Client: A helix-borne glutamine lies in the middle of the site on my target, a putative bacterial pterin-4-alpha-carbinolamine dehydratase.

The target sequence is: MSNLKDEKCVPCMGGIPPLSLAAIRTYQPEAPDWELLEEDGIQKIRRNFAFDKYPLALAFVQQVGMLAEDEGHHPVMVVEWGRVTVTWWTHKIKGLHRNDFIMAAKSDDLYQALVAN

My starting nanobody is: QVQLVESGGGLVQAGGSLRLSCAASGFILSTDNNYWYRQAPGKEREWVAAINSDTGRTRYADSVKGRFTISRDNAKNTVYLQMNSLKPEDTAVYYCNVREVTEDYKYENYWGQGTQVTVSA

Here is the predicted structure of the unmutated complex.
């Protein structure tokens, strides 16, 4: 089995249910620092990313944005001084899909690469 | 009542090994994912390793990959962290974490009190 971070997103067909609790539990270790939450009946995963410098936070947002465009799956991002908050869910199914955990894992890799240098 | 108790920490020279244990009471470790985190003084707690309750698959932070191994003994209701080739950068308090996915779509986290690992140059 490959790591989720190495997979590409698949197109999500509407009309399928969001992930079960069991599936969420199975995928969660691939994105260990992401919170699970529910807002207005929609399950989402969210992580806050810390930054010392605002231009670095903007660069991260740009990299996640480019990743999102390449994969055809887009997050909500909030950029503030010292922090970027990224939230993944799948709009078509109003909840979580395996793609959301793929993108969370890829987001983590982008962050690690950016702040390691 | 749910309790997690870490043990096996101590002082070790760089290049050495330690094996941490986390014994659980009040629940069964194999029903939920198990994690190791660590926290160095003045730094945020960071994820180190995970073992998936359903598949047994293990995951590691890049900083420890190839040096650390997480494992679980279901008969003893205990999770382990084998730490080899230790570096001064591994100095931290190590925490065992169990993370339950709840029916209201939240993670319920259970933490131990931690065990100190100190790696001298």
């Amino acid at each position: 089995m490959s790591n989720l971070k190495d997979e590409k997103c698949v197109p999500c067909m509407g009309g399928i249910p969001p992930l079960s609790l069991a599936a969420i539990r199975t995928y969660q270790p691939e994105a260990p620092d992401w919170e699970l939450l529910e807002e207005d009946g929609i399950q989402k995963i969210r992580r806050n990313f810390a930054f010392d410098k605002y231009p670095l936070a903007l660069a991260f947002v740009q990299q996640v944005g480019m990743l999102a465009e390449d994969e055809g799956h887009h997050p909500v991002m909030v950029v503030e001084w010292g922090r970027v908050t990224v939230t993944w869910w799948t709009h078509k199914i109003k909840g979580l899909h395996r793609n959301d955990f793929i993108m969370a894992a890829k987001s983590d890799d982008l962050y690690q690469a950016l702040v390691a240098n | 009542q749910v309790q997690l108790v870490e043990s096996g920490g101590g002082l070790v020279q760089a290049g050495g090994s330690l094996r941490l244990s986390c014994a659980a009471s009040g629940f069964i470790l194999s029903t939920d994912n198990n994690y190791w985190y660590r926290q160095a003084p003045g730094k945020e707690r960071e994820w180190v390793a995970a073992i998936n309750s359903d598949t047994g698959r293990t995951r590691y932070a890049d900083s420890v990959k190839g040096r650390f191994t997480i494992s679980r003994d279901n008969a003893k209701n205990t999770v382990y962290l084998q730490m080899n080739s230790l570096k001064p950068e591994d100095t931290a308090v190590y925490y065992c974490n169990v993370r339950e996915v709840t029916e209201d779509y939240k993670y319920e986290n259970y933490w131990g009190q931690g065990t100190q690992v100190t790696v001298s140059a």

Consultant: That is target Gln28, numbering each chain sequentially rather than by an antibody scheme. Every structure and effect I describe is computed, not measured, with outcomes resting on how a predicted interface is rated. Each trial modifies the working design, the best nanobody so far.

Client: What does Y107T do in CDR3?

Consultant: Predicted affinity falls sharply. Binder Tyr107 lies against target Ile24, Gln28, Glu35 and Leu36, while the threonine variant has no reliable pose. This design may be unable to compensate for the missing ring.

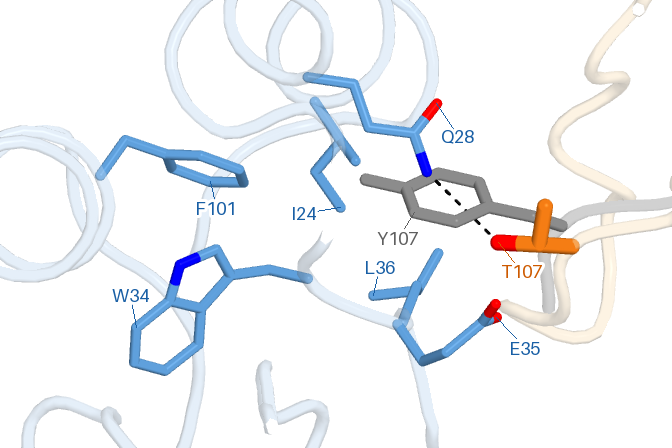
Y107T near target Ile24, Gln28, Glu35 and Leu36, with the old side chain gray, the new one orange and target residues blue. The close-ups each come from a single predicted structure, whose polar contacts are dashed; some don't hold up in repeat predictions, and the text doesn't count them.

Client: And D54N/T102V/Y107F, across CDR2 and CDR3?

Consultant: The modelled interaction gets much weaker, and the pose is uncertain. The replacements remove the charge pairing binder Asp54 with target Arg25, alter a marginal contact with target Leu21, and delete binder Tyr107's hydroxyl. Their effects cannot be separated.

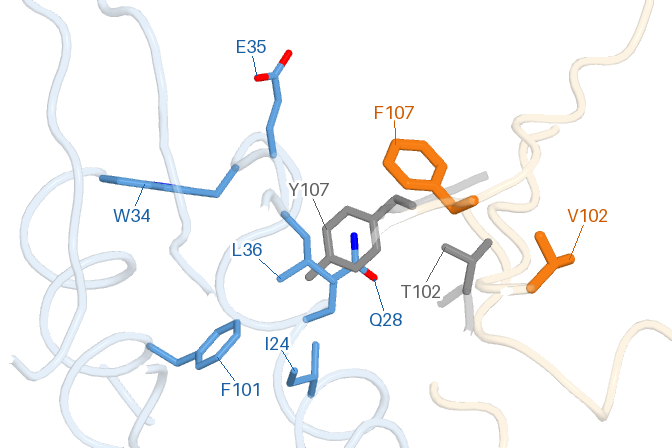
Y107F and T102V overlaid on the earlier pose, with target Ile24, Gln28 and Leu36.

Client: What about D32T/Y105H/Y107V, in CDR1 and CDR3?

Consultant: Predicted binding is greatly reduced, again without a trustworthy pose. Binder Asp32 only grazes target Arg25, but the two tyrosines cover a patch running from target Leu21 to Leu36. Shrinking both plausibly leaves it exposed.

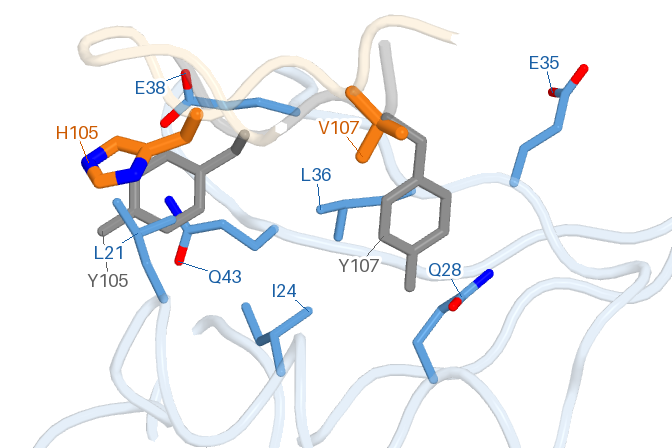
Y107V and Y105H overlaid on the earlier pose, with target Leu21, Ile24 and Leu36.

Client: How does N52H/R99K/V101L fare, in CDR2 and CDR3?

Consultant: Predicted affinity increases, making this the working design. Binder Leu101 keeps valine's contacts with target Leu21 and Arg25 and also reaches Ile24. Binder His52 and Lys99 rest against target Thr26 and Gln28, respectively, without their predecessors' hydrogen bonds to backbone. The salt bridge to target Arg25 passes from binder Asp54 to Asp32. Extra nonpolar burial may help, but no replacement is isolated.

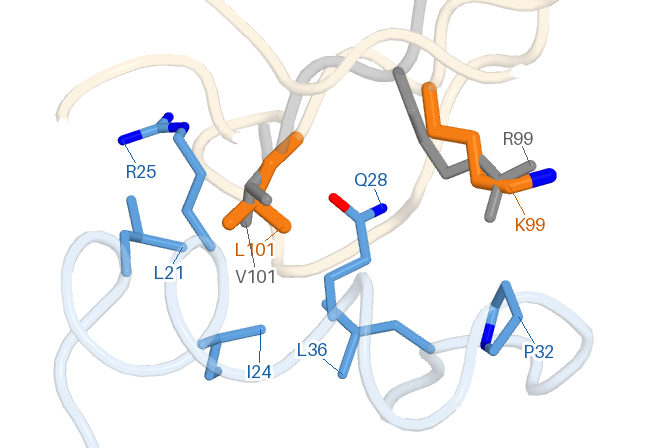
V101L and R99K with target Leu21, Ile24, Arg25 and Gln28.

Client: What happens with N33G in CDR1?

Consultant: Predicted affinity drops steeply, and no dependable pose emerges. Binder Asn33 hydrogen-bonds to target Gln28 and the Arg25 backbone while touching Pro29. Glycine has no amide side chain to do this and may also loosen the loop.

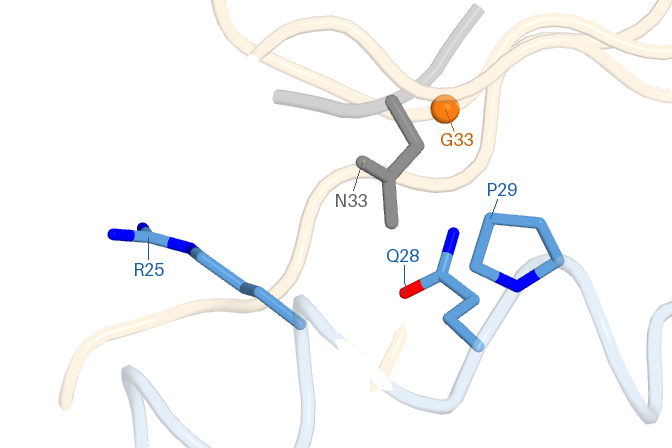
N33G with target Arg25, Gln28 and Pro29.

Client: And R57S in CDR2?

Consultant: The modelled interaction gets weaker. Binder Arg57 touches target Met1, hydrogen-bonds to the Thr26 backbone and forms a salt bridge with Glu30. Serine, short and uncharged, makes no lasting contact.

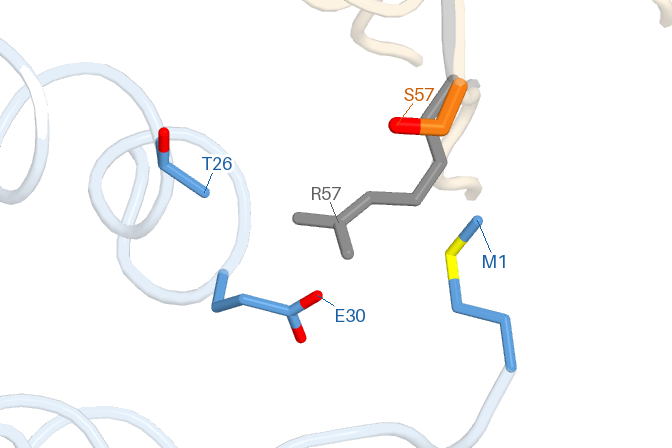
R57S with target Met1, Thr26 and Glu30.

Client: What of Y35M in CDR1?

Consultant: Predicted binding is strongly reduced. Methionine still touches target Gln28 and Pro32 but loses the tyrosine's hydrogen bond to Gln28. Nonpolar bulk alone seems insufficient here.

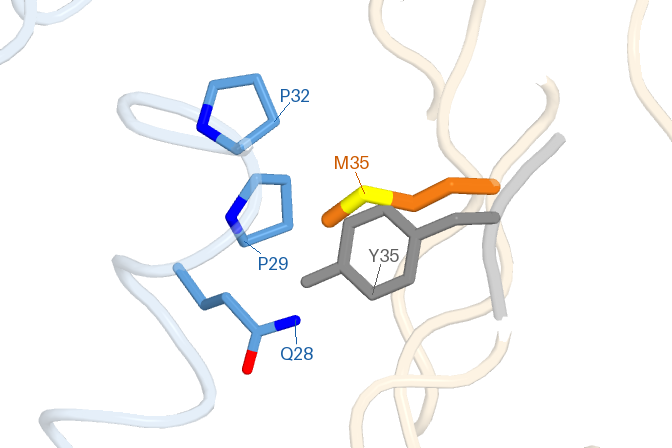
Y35M with target Gln28, Pro29 and Pro32.

Client: How about L29F/Y105F/Y107F, in CDR1 and CDR3?

Consultant: Predicted affinity decreases. Binder position 29 stays off the target either way. Binder Phe105 adds target Leu36 to its contacts, while binder Phe107 loses target Ile24 and Glu35. The missing hydroxyls may matter, though the blame cannot be assigned.

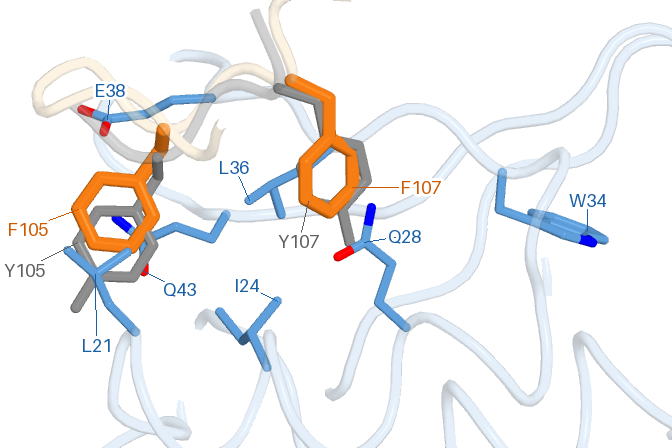
Y105F and Y107F with target Leu21, Ile24, Gln28 and Leu36.

Client: And Y35Q/A50Y/Y107K, spanning all three loops?

Consultant: The modelled interaction becomes far weaker, with no credible pose. Both tyrosine rings beside target Gln28 disappear, and a bulky one replaces binder Ala50, which just brushes target Pro29. Lost packing or crowding could be responsible.

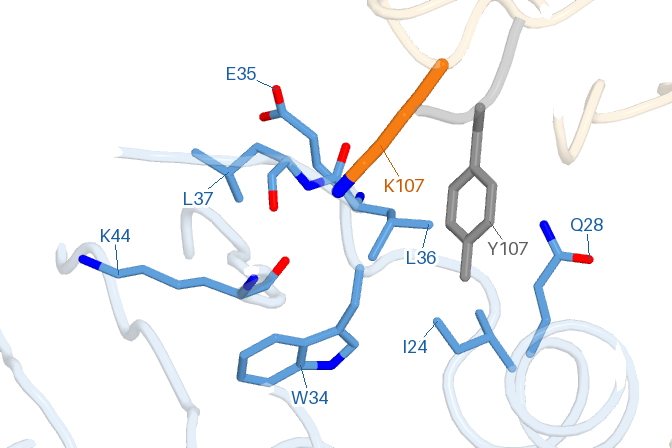
Y107K overlaid on the earlier pose, with target Ile24, Gln28, Glu35 and Leu36.

Client: What does S53E do in CDR2?

Consultant: Predicted affinity falls a long way. Glutamate leans on target Arg25, which serine only skims, but forms no salt bridge, and binder Arg57 loses target Met1. These small shifts do not explain so large a drop.

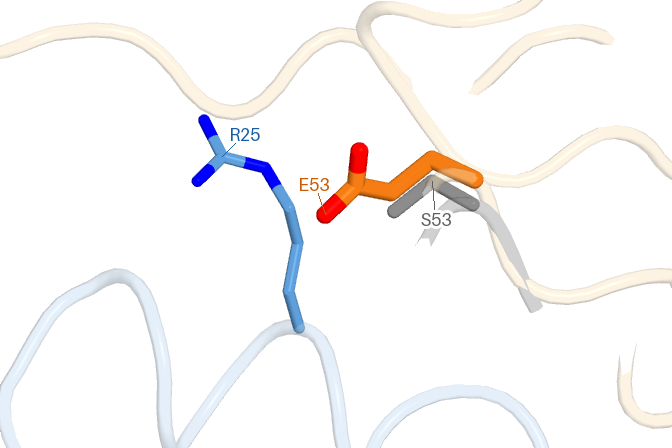
S53E beside target Arg25.

Client: What about Y107T on the current working design?

Consultant: Predicted affinity rises greatly, and the replacement is kept. Binder Thr107 touches target Glu35 and hydrogen-bonds to the Leu36 backbone through both its side chain and its own backbone. Binder Leu101 now reaches target Gln28 and Leu36, and binder Tyr105 meets target Glu38.

Threonine suits an extended backbone, and its small size probably lets CDR3 settle against the target's strand. Since only N52H/R99K/V101L separates this trial from the first, the benefit depends on that background, perhaps because leucine fills space the ring vacates.

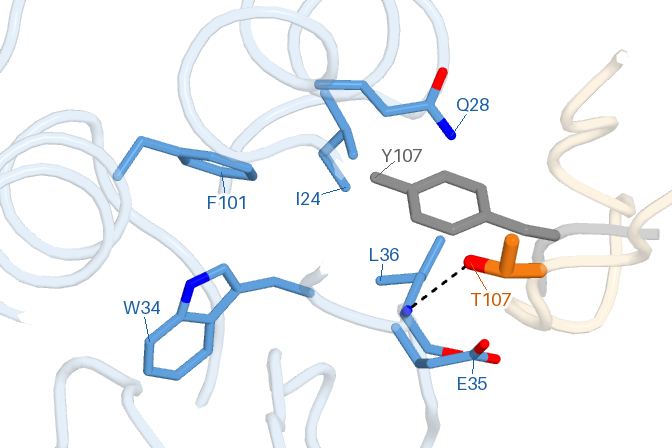
Y107T with target Ile24, Gln28, Glu35 and Leu36.

Client: And D54E in CDR2?

Consultant: Predicted binding is essentially unchanged, so aspartate stays. Neither acid holds a persistent contact with the target in this design, so extra length apparently offers nothing.

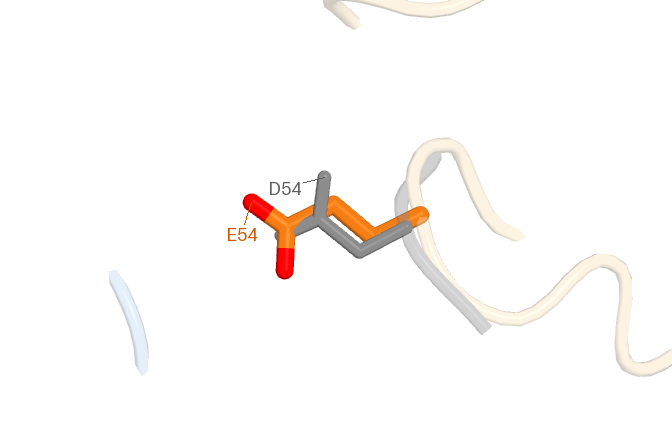
D54E, with no target residue close enough to be drawn.

Client: What comes of the CDR2 reversion H52N?

Consultant: Predicted affinity holds about level, and histidine stays. Asparagine trades packing against target Thr26 for a hydrogen bond to its backbone, while binder Arg59 gains one to the target's Pro29 backbone. Either residue seems to serve, suggesting N52H contributes little to the earlier gain.

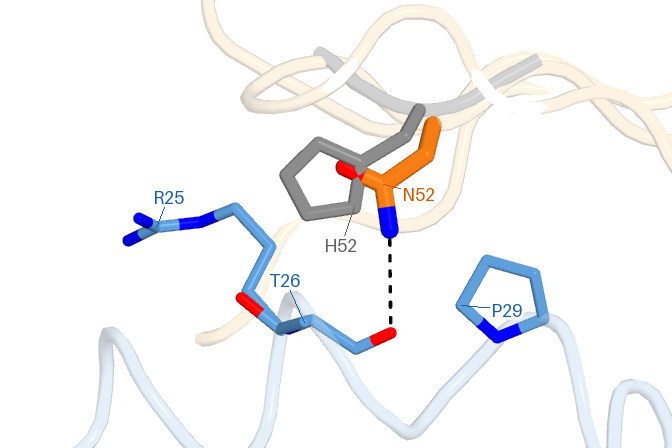
H52N with target Arg25, Thr26 and Pro29.

Client: How does S53D/R59P/Y105G do, in CDR2 and CDR3?

Consultant: Predicted binding is severely reduced, and the pose is unreliable. Proline removes binder Arg59's links to target Asn3 and Glu30, glycine strips away the ring covering target Leu21 and Leu36, and an acid appears near target Arg25. Any of these could hurt.

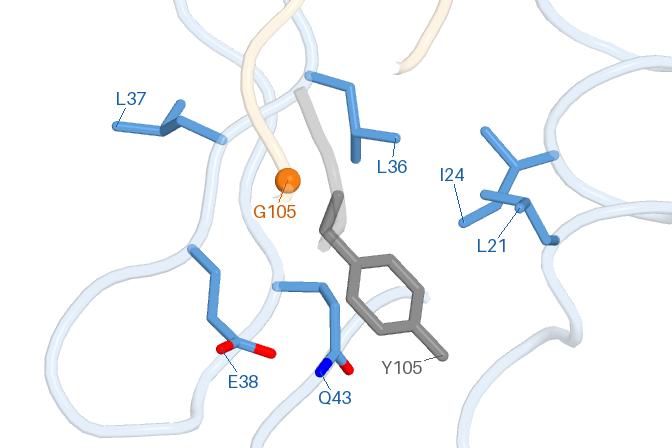
Y105G overlaid on the earlier pose, with target Leu21, Leu36, Glu38 and Gln43.

Client: And R59E alone, in CDR2?

Consultant: Predicted affinity decreases dramatically, with no convincing pose. Binder Arg59 hydrogen-bonds to target Asn3 and pairs with Glu30. Reversing the charge probably turns that attraction into repulsion.

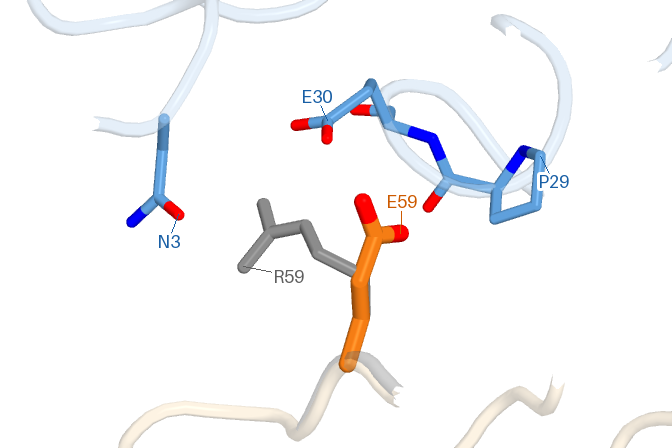
R59E overlaid on the earlier pose, with target Asn3, Pro29 and Glu30.

Client: What about Y105L in CDR3?

Consultant: The modelled interaction gets much weaker. Leucine retains target Leu21 and Glu38 but loses Leu36 and Gln43, and binder Leu101 slips off target Leu21. A broad, flat ring seems to span this patch better than a branched chain.

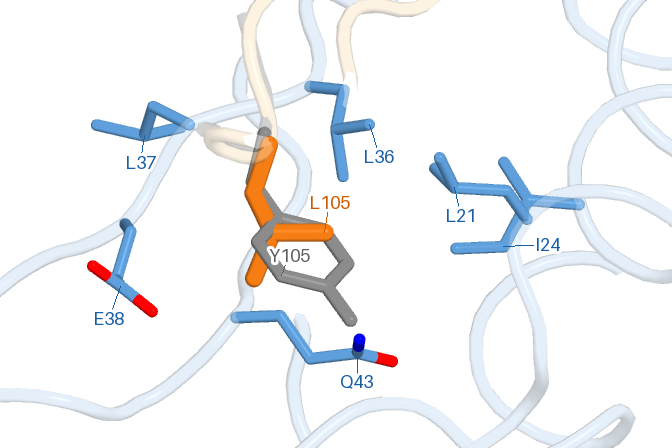
Y105L with target Leu21, Leu36, Glu38 and Gln43.

Client: And I28T in CDR1?

Consultant: Predicted binding is improved, so it carries forward. Neither side chain engages the target consistently, but binder Tyr105 gains a backbone-to-backbone hydrogen bond with target Glu38. The effect looks indirect, and the contacts do not reveal its cause.

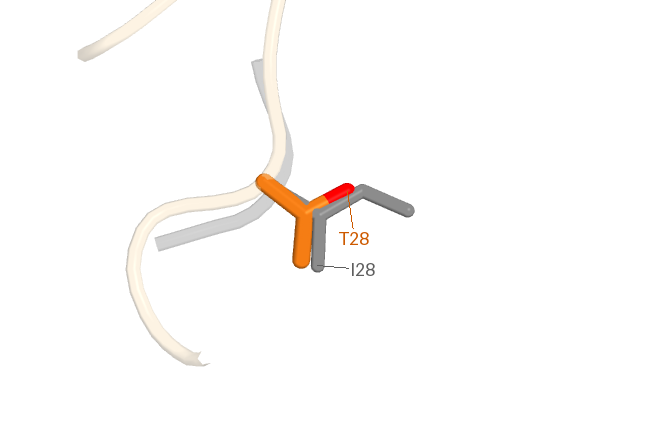
I28T, with no target residue close enough to be drawn.

Client: Which design comes out best overall?

Consultant: The one carrying I28T/N52H/R99K/V101L/Y107T. Its predicted affinity is far above the starting nanobody's, and its interface is modelled with confidence.

Its sequence is: QVQLVESGGGLVQAGGSLRLSCAASGFTLSTDNNYWYRQAPGKEREWVAAIHSDTGRTRYADSVKGRFTISRDNAKNTVYLQMNSLKPEDTAVYYCNVKELTEDYKTENYWGQGTQVTVSA

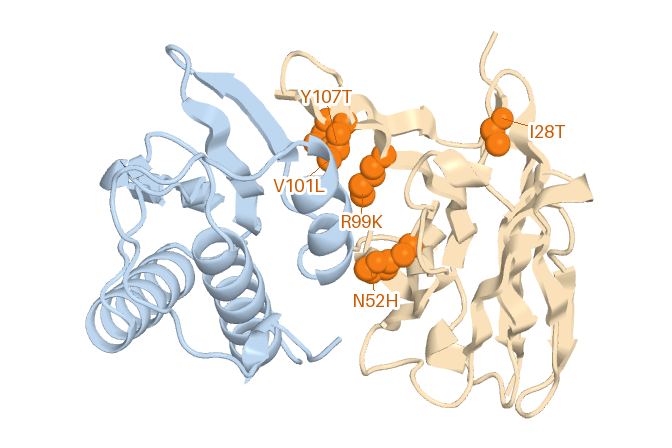
The final complex, with the target pale blue, the binder pale orange and side chains differing from the start as orange spheres.

Client: So what does this target want from a binder?

Consultant: The predictions favor hydrogen-bonding partners for target Gln28, supplied by binder Asn33 and Tyr35, and long, positive side chains at binder positions 57 and 59, near target Glu30. Framework Tyr37 and Trp47 meet target Pro32 throughout, though neither is varied.

In CDR3, they favor nonpolar Leu101 against target Ile24 and Leu36, aromatic Tyr105 spanning target Leu21 to Gln43, and small, polar Thr107 bonding to the target's strand. That threonine helps only in the background containing binder His52, Lys99 and Leu101.

Binder positions 52 and 54 tolerate the conservative replacements tried singly, and threonine is preferred at 28. The predictions argue against glutamate at binder 53 or 59, shrinking 33 or 57, and losing the tyrosine at 35 or 105.